Mutating a nanobody against a Clostridium helix-turn-helix domain protein

The nanobody covered a patch of helices and adjoining loops on its target, a helix-turn-helix domain protein from Clostridium. This surface mixed leucines and aromatic rings with polar and charged side chains. All structures and binding outcomes described here were computed, and none came from an experiment.

Target sequence: MNKTTTFREVFETVETGSFAAYKDLPENTLAEKIIKLRMLNGLTQRQFAARCGIGYSSLCRYEVGGVINSDNLEKIIGALNLDVHYFD

Starting nanobody: QVQLVEYGGGSVQAGGYLRLSCVASGSTIGIIRMGWYRQAPGKERELVASINVFGDTNYADSVKGRFTISRDNAKNTVYLQMNSLKPEDTAVYYCAALSLRGGPTEYWGQGTQVTVSS

Modelled complex:
Amino acid sequence: MNKTTTFREVFETVETGSFAAYKDLPENTLAEKIIKLRMLNGLTQRQFAARCGIGYSSLCRYEVGGVINSDNLEKIIGALNLDVHYFD
Amino acid sequence: QVQLVEYGGGSVQAGGYLRLSCVASGSTIGIIRMGWYRQAPGKERELVASINVFGDTNYADSVKGRFTISRDNAKNTVYLQMNSLKPEDTAVYYCAALSLRGGPTEYWGQGTQVTVSS
């Protein structure tokens, strides 16, 4: 059974010596993938939005399942050097 | 997959310096964090320093102010500048990378020995 990690627990453990705390986050939906990417980088929503060049309020909507346009997906892909099909 | 190769290990006297480098090759798209870990004999492997794709760094308390991690994304290379070395820094130093391609995967180098003598 995969361990489910709360947001606070993930933040507090991210740099203590293992990447394992974040690899168990779900990534079945687009929202889950975006949350996981942010948490694996150790960033708040404001920081992640700024680093990717997208709006803070837009990121907040995406993380709860809101529709994301292709321009903002491309910005996330470019900022993190991901495969161009990462979100397919 | 991803191959990591460490360079720059060796022996120095206390107070000396070394610069480690780690070159990543293969399928490097999706690497979101790279770092250095070390393991002394009889001890658990510990994080020394890490850097994400944005250049944000994190350091173990025992090396803050003495070690600096940096990244050259064009060369897929990570560096560890180690200054003011102490005998306690003696360990095998491993490069590690976290990739998200095909699910989260940790890749490890073979390690390079750093020995600091009194």
């Amino acid at each position: 059974m995969n361990k489910t990690t709360t947001f606070r627990e993930v933040f507090e453990t991210v740099e203590t010596g293992s990447f394992a705390a974040y690899k168990d986050l779900p990534e079945n939906t687009l929202a889950e993938k975006i949350i996981k990417l942010r948490m694996l980088n150790g960033l708040t929503q404001r920081q992640f939005a700024a680093r990717c060049g997208i709006g803070y309020s837009s990121l907040c909507r995406y993380e709860v399942g809101g529709v994301i346009n292709s321009d903002n997906l491309e910005k996330i892909i470019g900022a993190l050097n991901l495969d161009v099909h990462y979100f397919d | 997959q991803v191959q990591l190769v460490e360079y720059g290990g060796g022996s120095v006297q206390a107070g000396g310096y070394l610069r480690l480098s780690c070159v990543a090759s293969g399928s490097t798209i999706g690497i979101i964090r790279m770092g250095w870990y070390r393991q002394a004999p009889g001890k658990e492997r510990e994080l020394v320093a890490s850097i994400n794709v944005f250049g944000d760094t994190n350091y173990a308390d025992s090396v803050k102010g003495r070690f600096t991690i940096s990244r050259d994304n064009a060369k897929n290379t990570v560096y560890l500048q180690m200054n003011s070395l102490k005998p306690e820094d003696t360990a095998v130093y491993y490069c590690a990378a976290l990739s998200l391609r095909g699910g989260p995967t940790e890749y490890w180098g073979q390690g390079t020995q750093v020995t600091v003598s009194s």

Residues are numbered sequentially along each chain, not by an antibody scheme. Each round mutated the parent, meaning the best design up to that point.

Round 1. R33E+N58Q changed the binder's R33 in CDR1, which lay against target F19 and hydrogen-bonded to the L40 backbone, and its N58 in CDR2, which grazed target E15. By the model's reckoning, the variant bound more weakly than the parent and was dropped. It had no reliable pose, but glutamate could not have donated arginine's hydrogen bond.

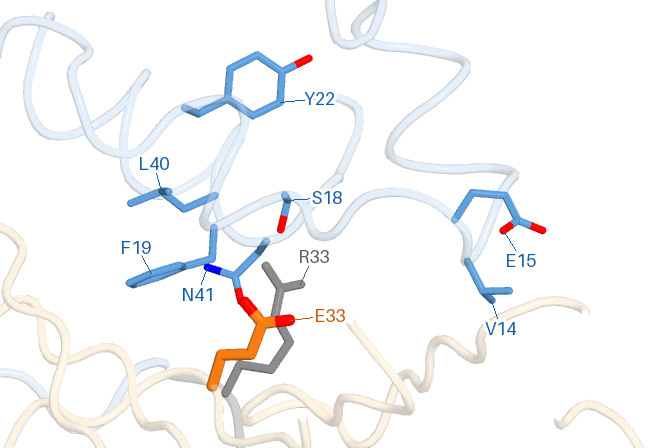
R33E near target F19, L40 and N41, with the old side chain gray, the new one orange and target residues blue. Throughout, dashed lines are the polar contacts of just the one model drawn; the description keeps to bonds found in a majority of the models.

Round 2. F54Y+P104Q altered CDR2's F54, nestled among target L43, R51, A79 and L80, and CDR3's P104, which skimmed target K23, E27 and K36. Built from the parent, the variant was predicted to be the weaker binder and was discarded. Its placement was uncertain. Both mutations added polarity, and either could have been responsible.

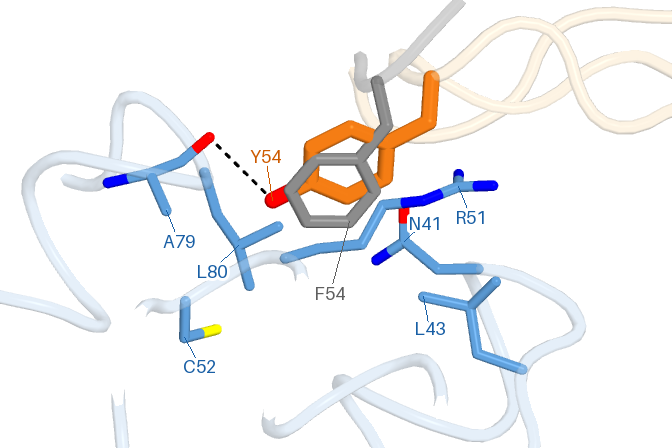
F54Y among target L43, R51, A79 and L80.

Round 3. F54H+L100A replaced the same phenylalanine along with CDR3's L100, which touched target L37, L40 and Y86. Binding dropped, per the model, and the parent stayed. No dependable pose emerged, though both mutations plausibly gave up hydrophobic contact.

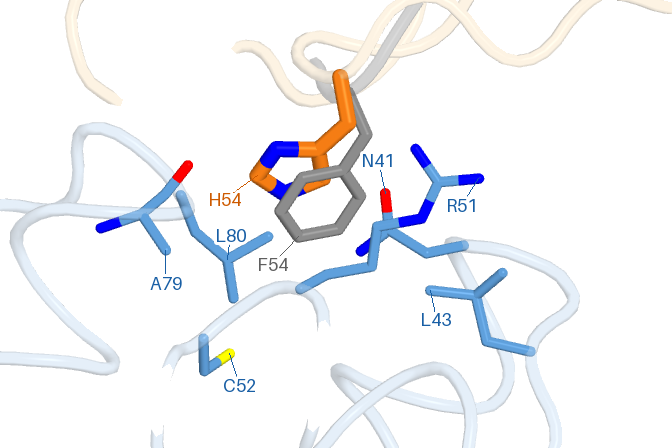
F54H laid onto the parent's pose, near target L43, R51, A79 and L80.

Round 4. G30S added a side chain to a CDR1 glycine whose backbone hydrogen-bonded to that of target N81. The nanobody carrying it outperformed the parent in predicted binding and replaced it. Serine kept that bond, touched target L82 and bonded to the D83 backbone. These additions probably outweighed a lost contact between binder L100 and target L37.

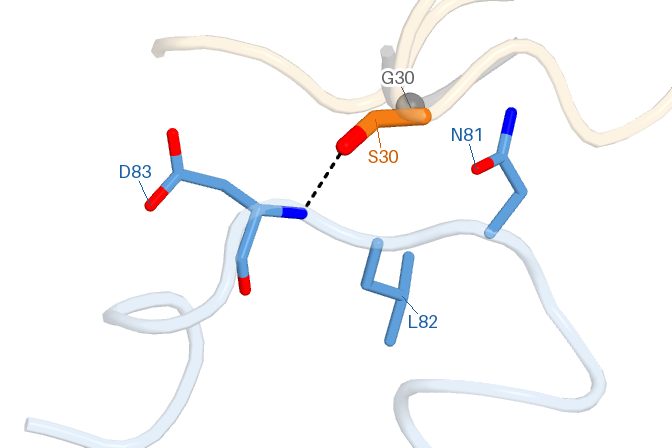
G30S beside target N81, L82 and D83.

Round 5. V53M+E106Y changed CDR2's V53, resting on target L80, and CDR3's E106, at the fringe of target F19, A20 and K23. In summary, the prediction was a large setback, and the pair was dropped. Without a trustworthy pose, crowding by the larger side chains remained only a guess.

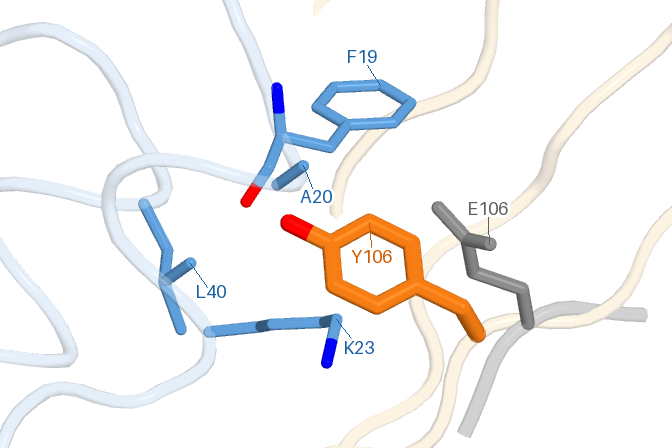
E106Y near target F19, A20 and K23.

Round 6. N52D put a charge on a CDR2 asparagine that pressed against target N41 and hydrogen-bonded to its backbone. Against the parent, it was predicted to leave a far poorer binder and was rejected. The pose was unresolved, but aspartate lacks asparagine's donor group, so it may have broken that bond while burying a charge.

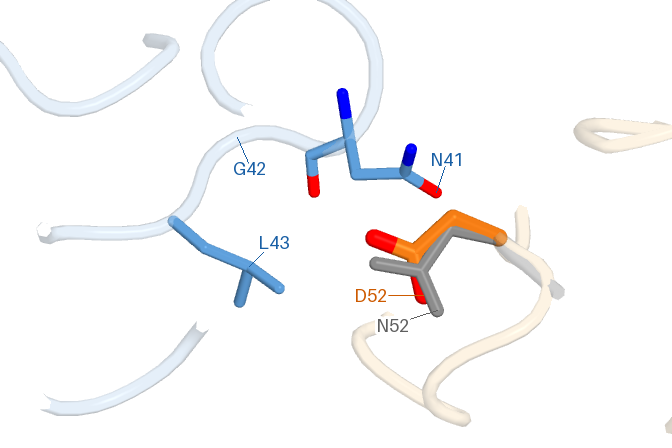
N52D laid onto the parent's pose, beside target N41, G42 and L43.

Round 7. I29L+P104Y changed CDR1's I29, which contacted target N81 and L82, and the binder's P104, now against target K23. The model judged the variant a weaker binder than the parent, which stayed. No clear pose showed whether the altered branching or the new ring was responsible.

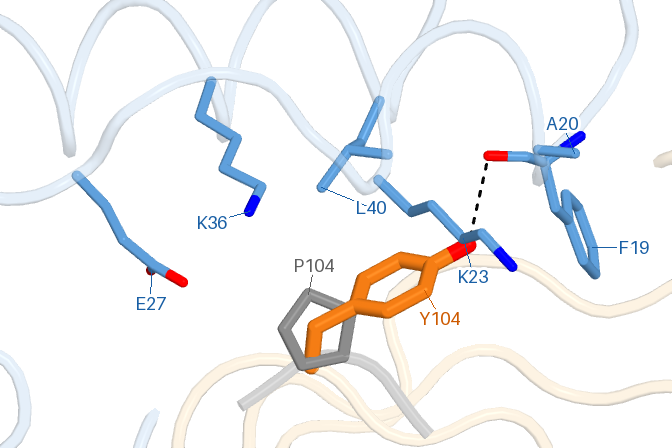
P104Y near target K23, E27, K36 and L40.

Round 8. V53R+L100F enlarged the binder's V53, on target L80, and its L100, on target L40 and Y86. Of parent and variant, the variant was computed to be the weaker binder and was set aside. It could not be placed reliably, and either larger residue might have fitted poorly.

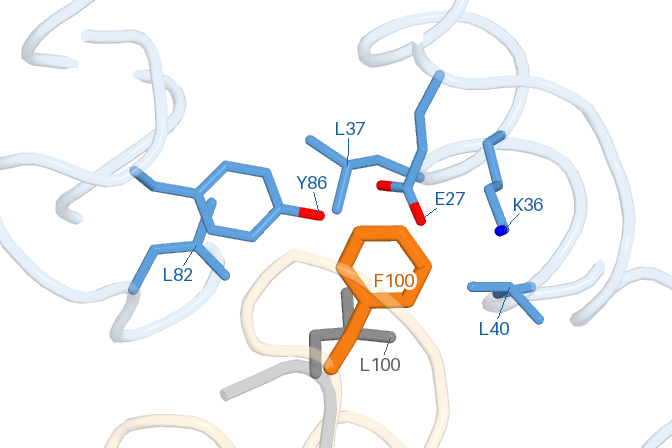
L100F laid onto the parent's pose, near target L37, L40 and Y86.

Round 9. D56P+L98G replaced CDR2's D56, salt-bridged to target R51, and CDR3's L98, which leaned on target F19 and L40. Modelled binding fell sharply, so the parent remained. No firm pose resulted. Removing a charge partner and a hydrophobic side chain could explain the fall, as could the backbone effects of proline and glycine.

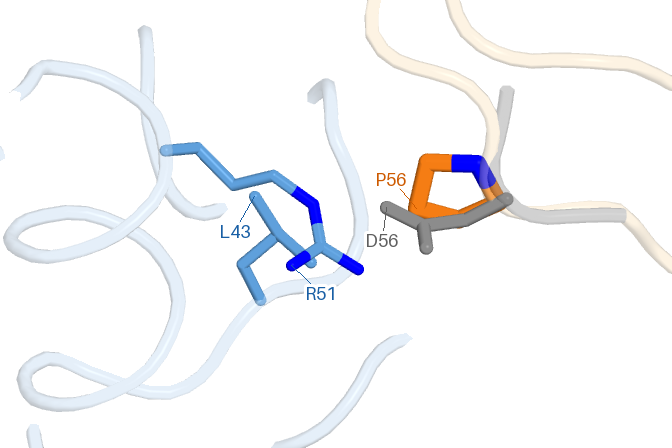
D56P laid onto the parent's pose, near target L43 and R51.

Round 10. P104W exchanged the CDR3 proline touching target K23 for tryptophan. This variant outperformed the parent in modelled binding and was carried forward with G30S. The broad indole reached target K23, K36, L37 and L40. That packing apparently outweighed the hydrogen bonds lost from binder S30 to target N81 and D83, and from binder R33 to target N41.

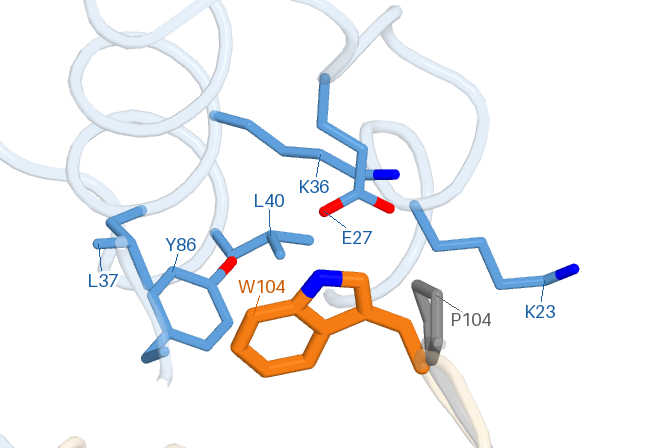
P104W among target K23, K36, L37 and L40.

Round 11. V53T swapped a methyl for a hydroxyl on the binder's V53, by now only brushing target N41, A79 and L80. The predicted result was a large setback, and the parent was retained. There was no credible pose, and valine's faint contacts did not explain so large an effect.

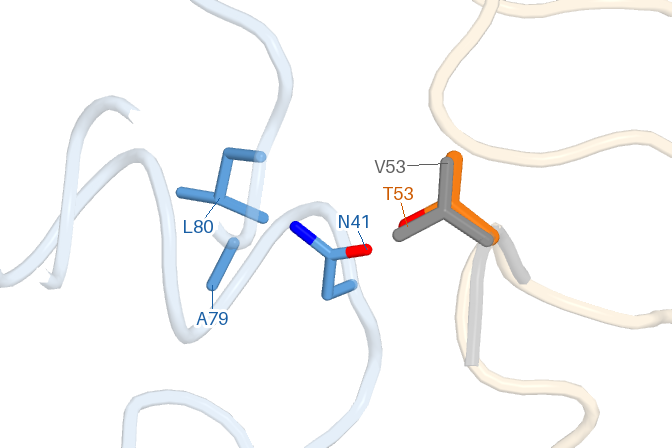
V53T near target N41, A79 and L80.

Round 12. F54Y, this time alone, added a hydroxyl to the binder ring seated among target L43, R51, A79 and L80. It was predicted to make a far poorer binder than the parent and was discarded. Although the pose was uncertain, the result suggested a snug site with little tolerance for a polar tip.

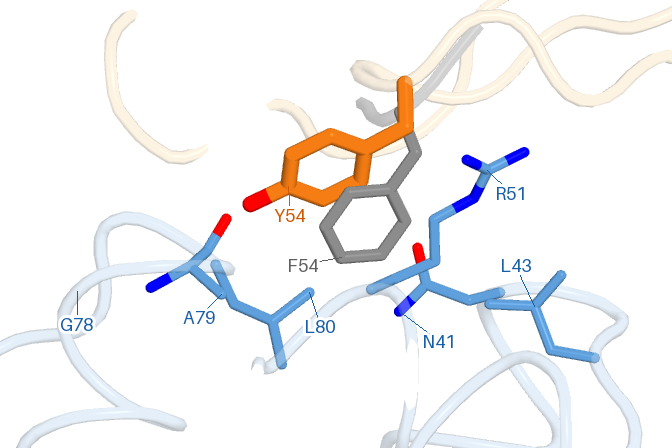
F54Y laid onto the parent's pose, among target L43, R51, A79 and L80.

Round 13. V53T+L100R paired the mutation from round 11 with a change to the binder's L100, which now rested only on target Y86. By the model's estimate, the variant bound more strongly, and it became the parent. R100 kept the Y86 contact and formed a salt bridge with target E27, while T53 merely grazed target N41 and A79. Binder W104 gained a hydrogen bond to target Y86 but left L37. Since V53T alone had hurt the same parent, L100R likely drove the gain.

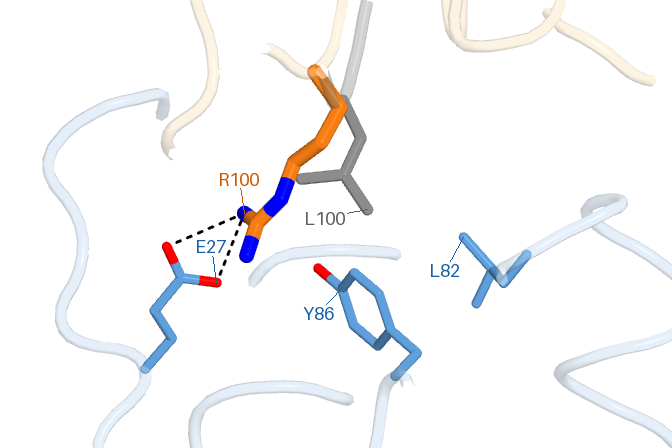
L100R near target E27, L82 and Y86.

Round 14. F54R+D56N changed the binder's F54, still in its largely hydrophobic site, and its D56, which touched target L43 and paired with R51. The variant was predicted to be much the weaker binder and was dropped. No convincing pose was found, but adding a positive charge and removing a negative one near target R51 may have caused repulsion.

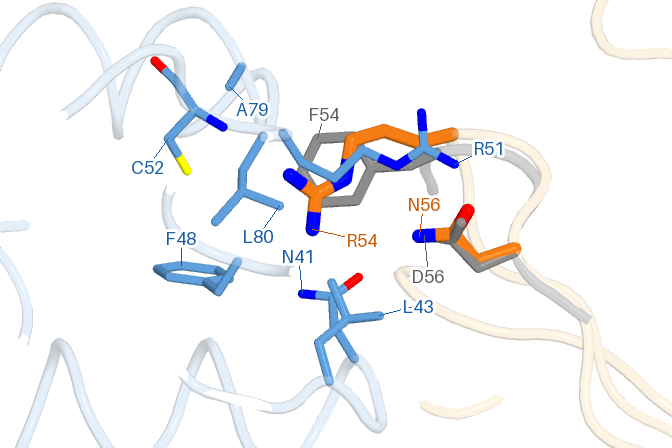
F54R+D56N laid onto the parent's pose, near target L43, R51, A79 and L80.

Round 15. R33I replaced the binder arginine that now salt-bridged target E15, touched F19 and N41, and bonded to the L40 backbone. Binding dropped steeply, per the model, and the parent stayed. Isoleucine kept only the F19 contact. Although binder W104 gained contacts, they apparently could not make up for arginine's reach and polar bonds.

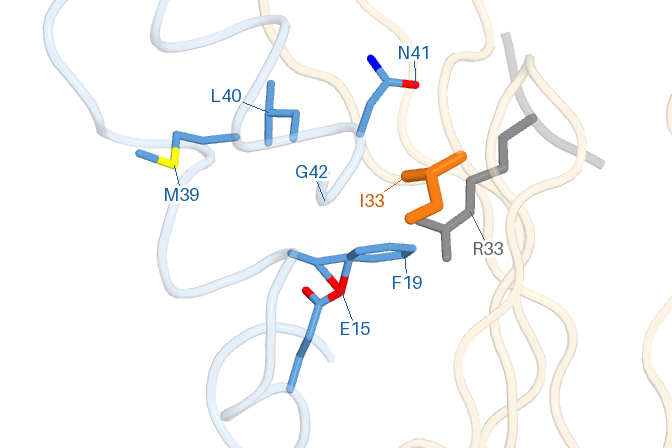
R33I near target E15, F19, L40 and N41.

Round 16. M34T+G35S altered two CDR1 residues that scarcely reached target F19. The nanobody carrying both surpassed the parent in predicted binding and was kept. Neither new residue held a steady target contact, yet hydrogen bonds appeared from binder S30 to target N81 and from binder R33 and T53 to target N41, while R33 lost its salt bridge. The pair may have acted indirectly by repositioning the loops.

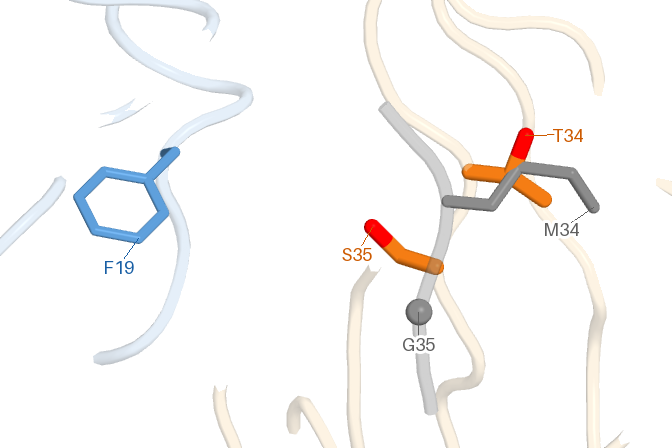
M34T+G35S near target F19.

The best design carried G30S+M34T+G35S+V53T+L100R+P104W. It had a confidently modelled interface and was predicted to bind far better than the starting nanobody.

Final sequence: QVQLVEYGGGSVQAGGYLRLSCVASGSTISIIRTSWYRQAPGKERELVASINTFGDTNYADSVKGRFTISRDNAKNTVYLQMNSLKPEDTAVYYCAALSRRGGWTEYWGQGTQVTVSS

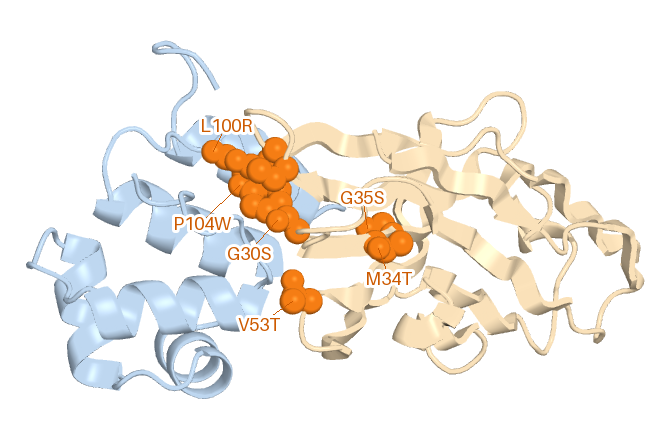
The final complex, with the target pale blue, the binder pale orange and side chains that differ from the start as orange spheres.

Against this target, the predictions favored a binder that kept phenylalanine at 54 against target L43, A79 and L80, with arginine at 33 and asparagine at 52 bonding to the target backbone at L40 and N41. They rewarded tryptophan at 104 spread over target K23, K36, L37 and L40, arginine at 100 reaching target E27, and serine at 30 beside target N81. Threonine at 34 and serine at 35 helped as a pair, while threonine at 53 was favored only alongside R100. Aspartate at 56, facing target R51, and leucine at 98, on target L40, looked worth keeping, though neither was mutated alone. The changes to avoid were polar groups at 54, a negative charge at 52 and a shorter side chain at 33.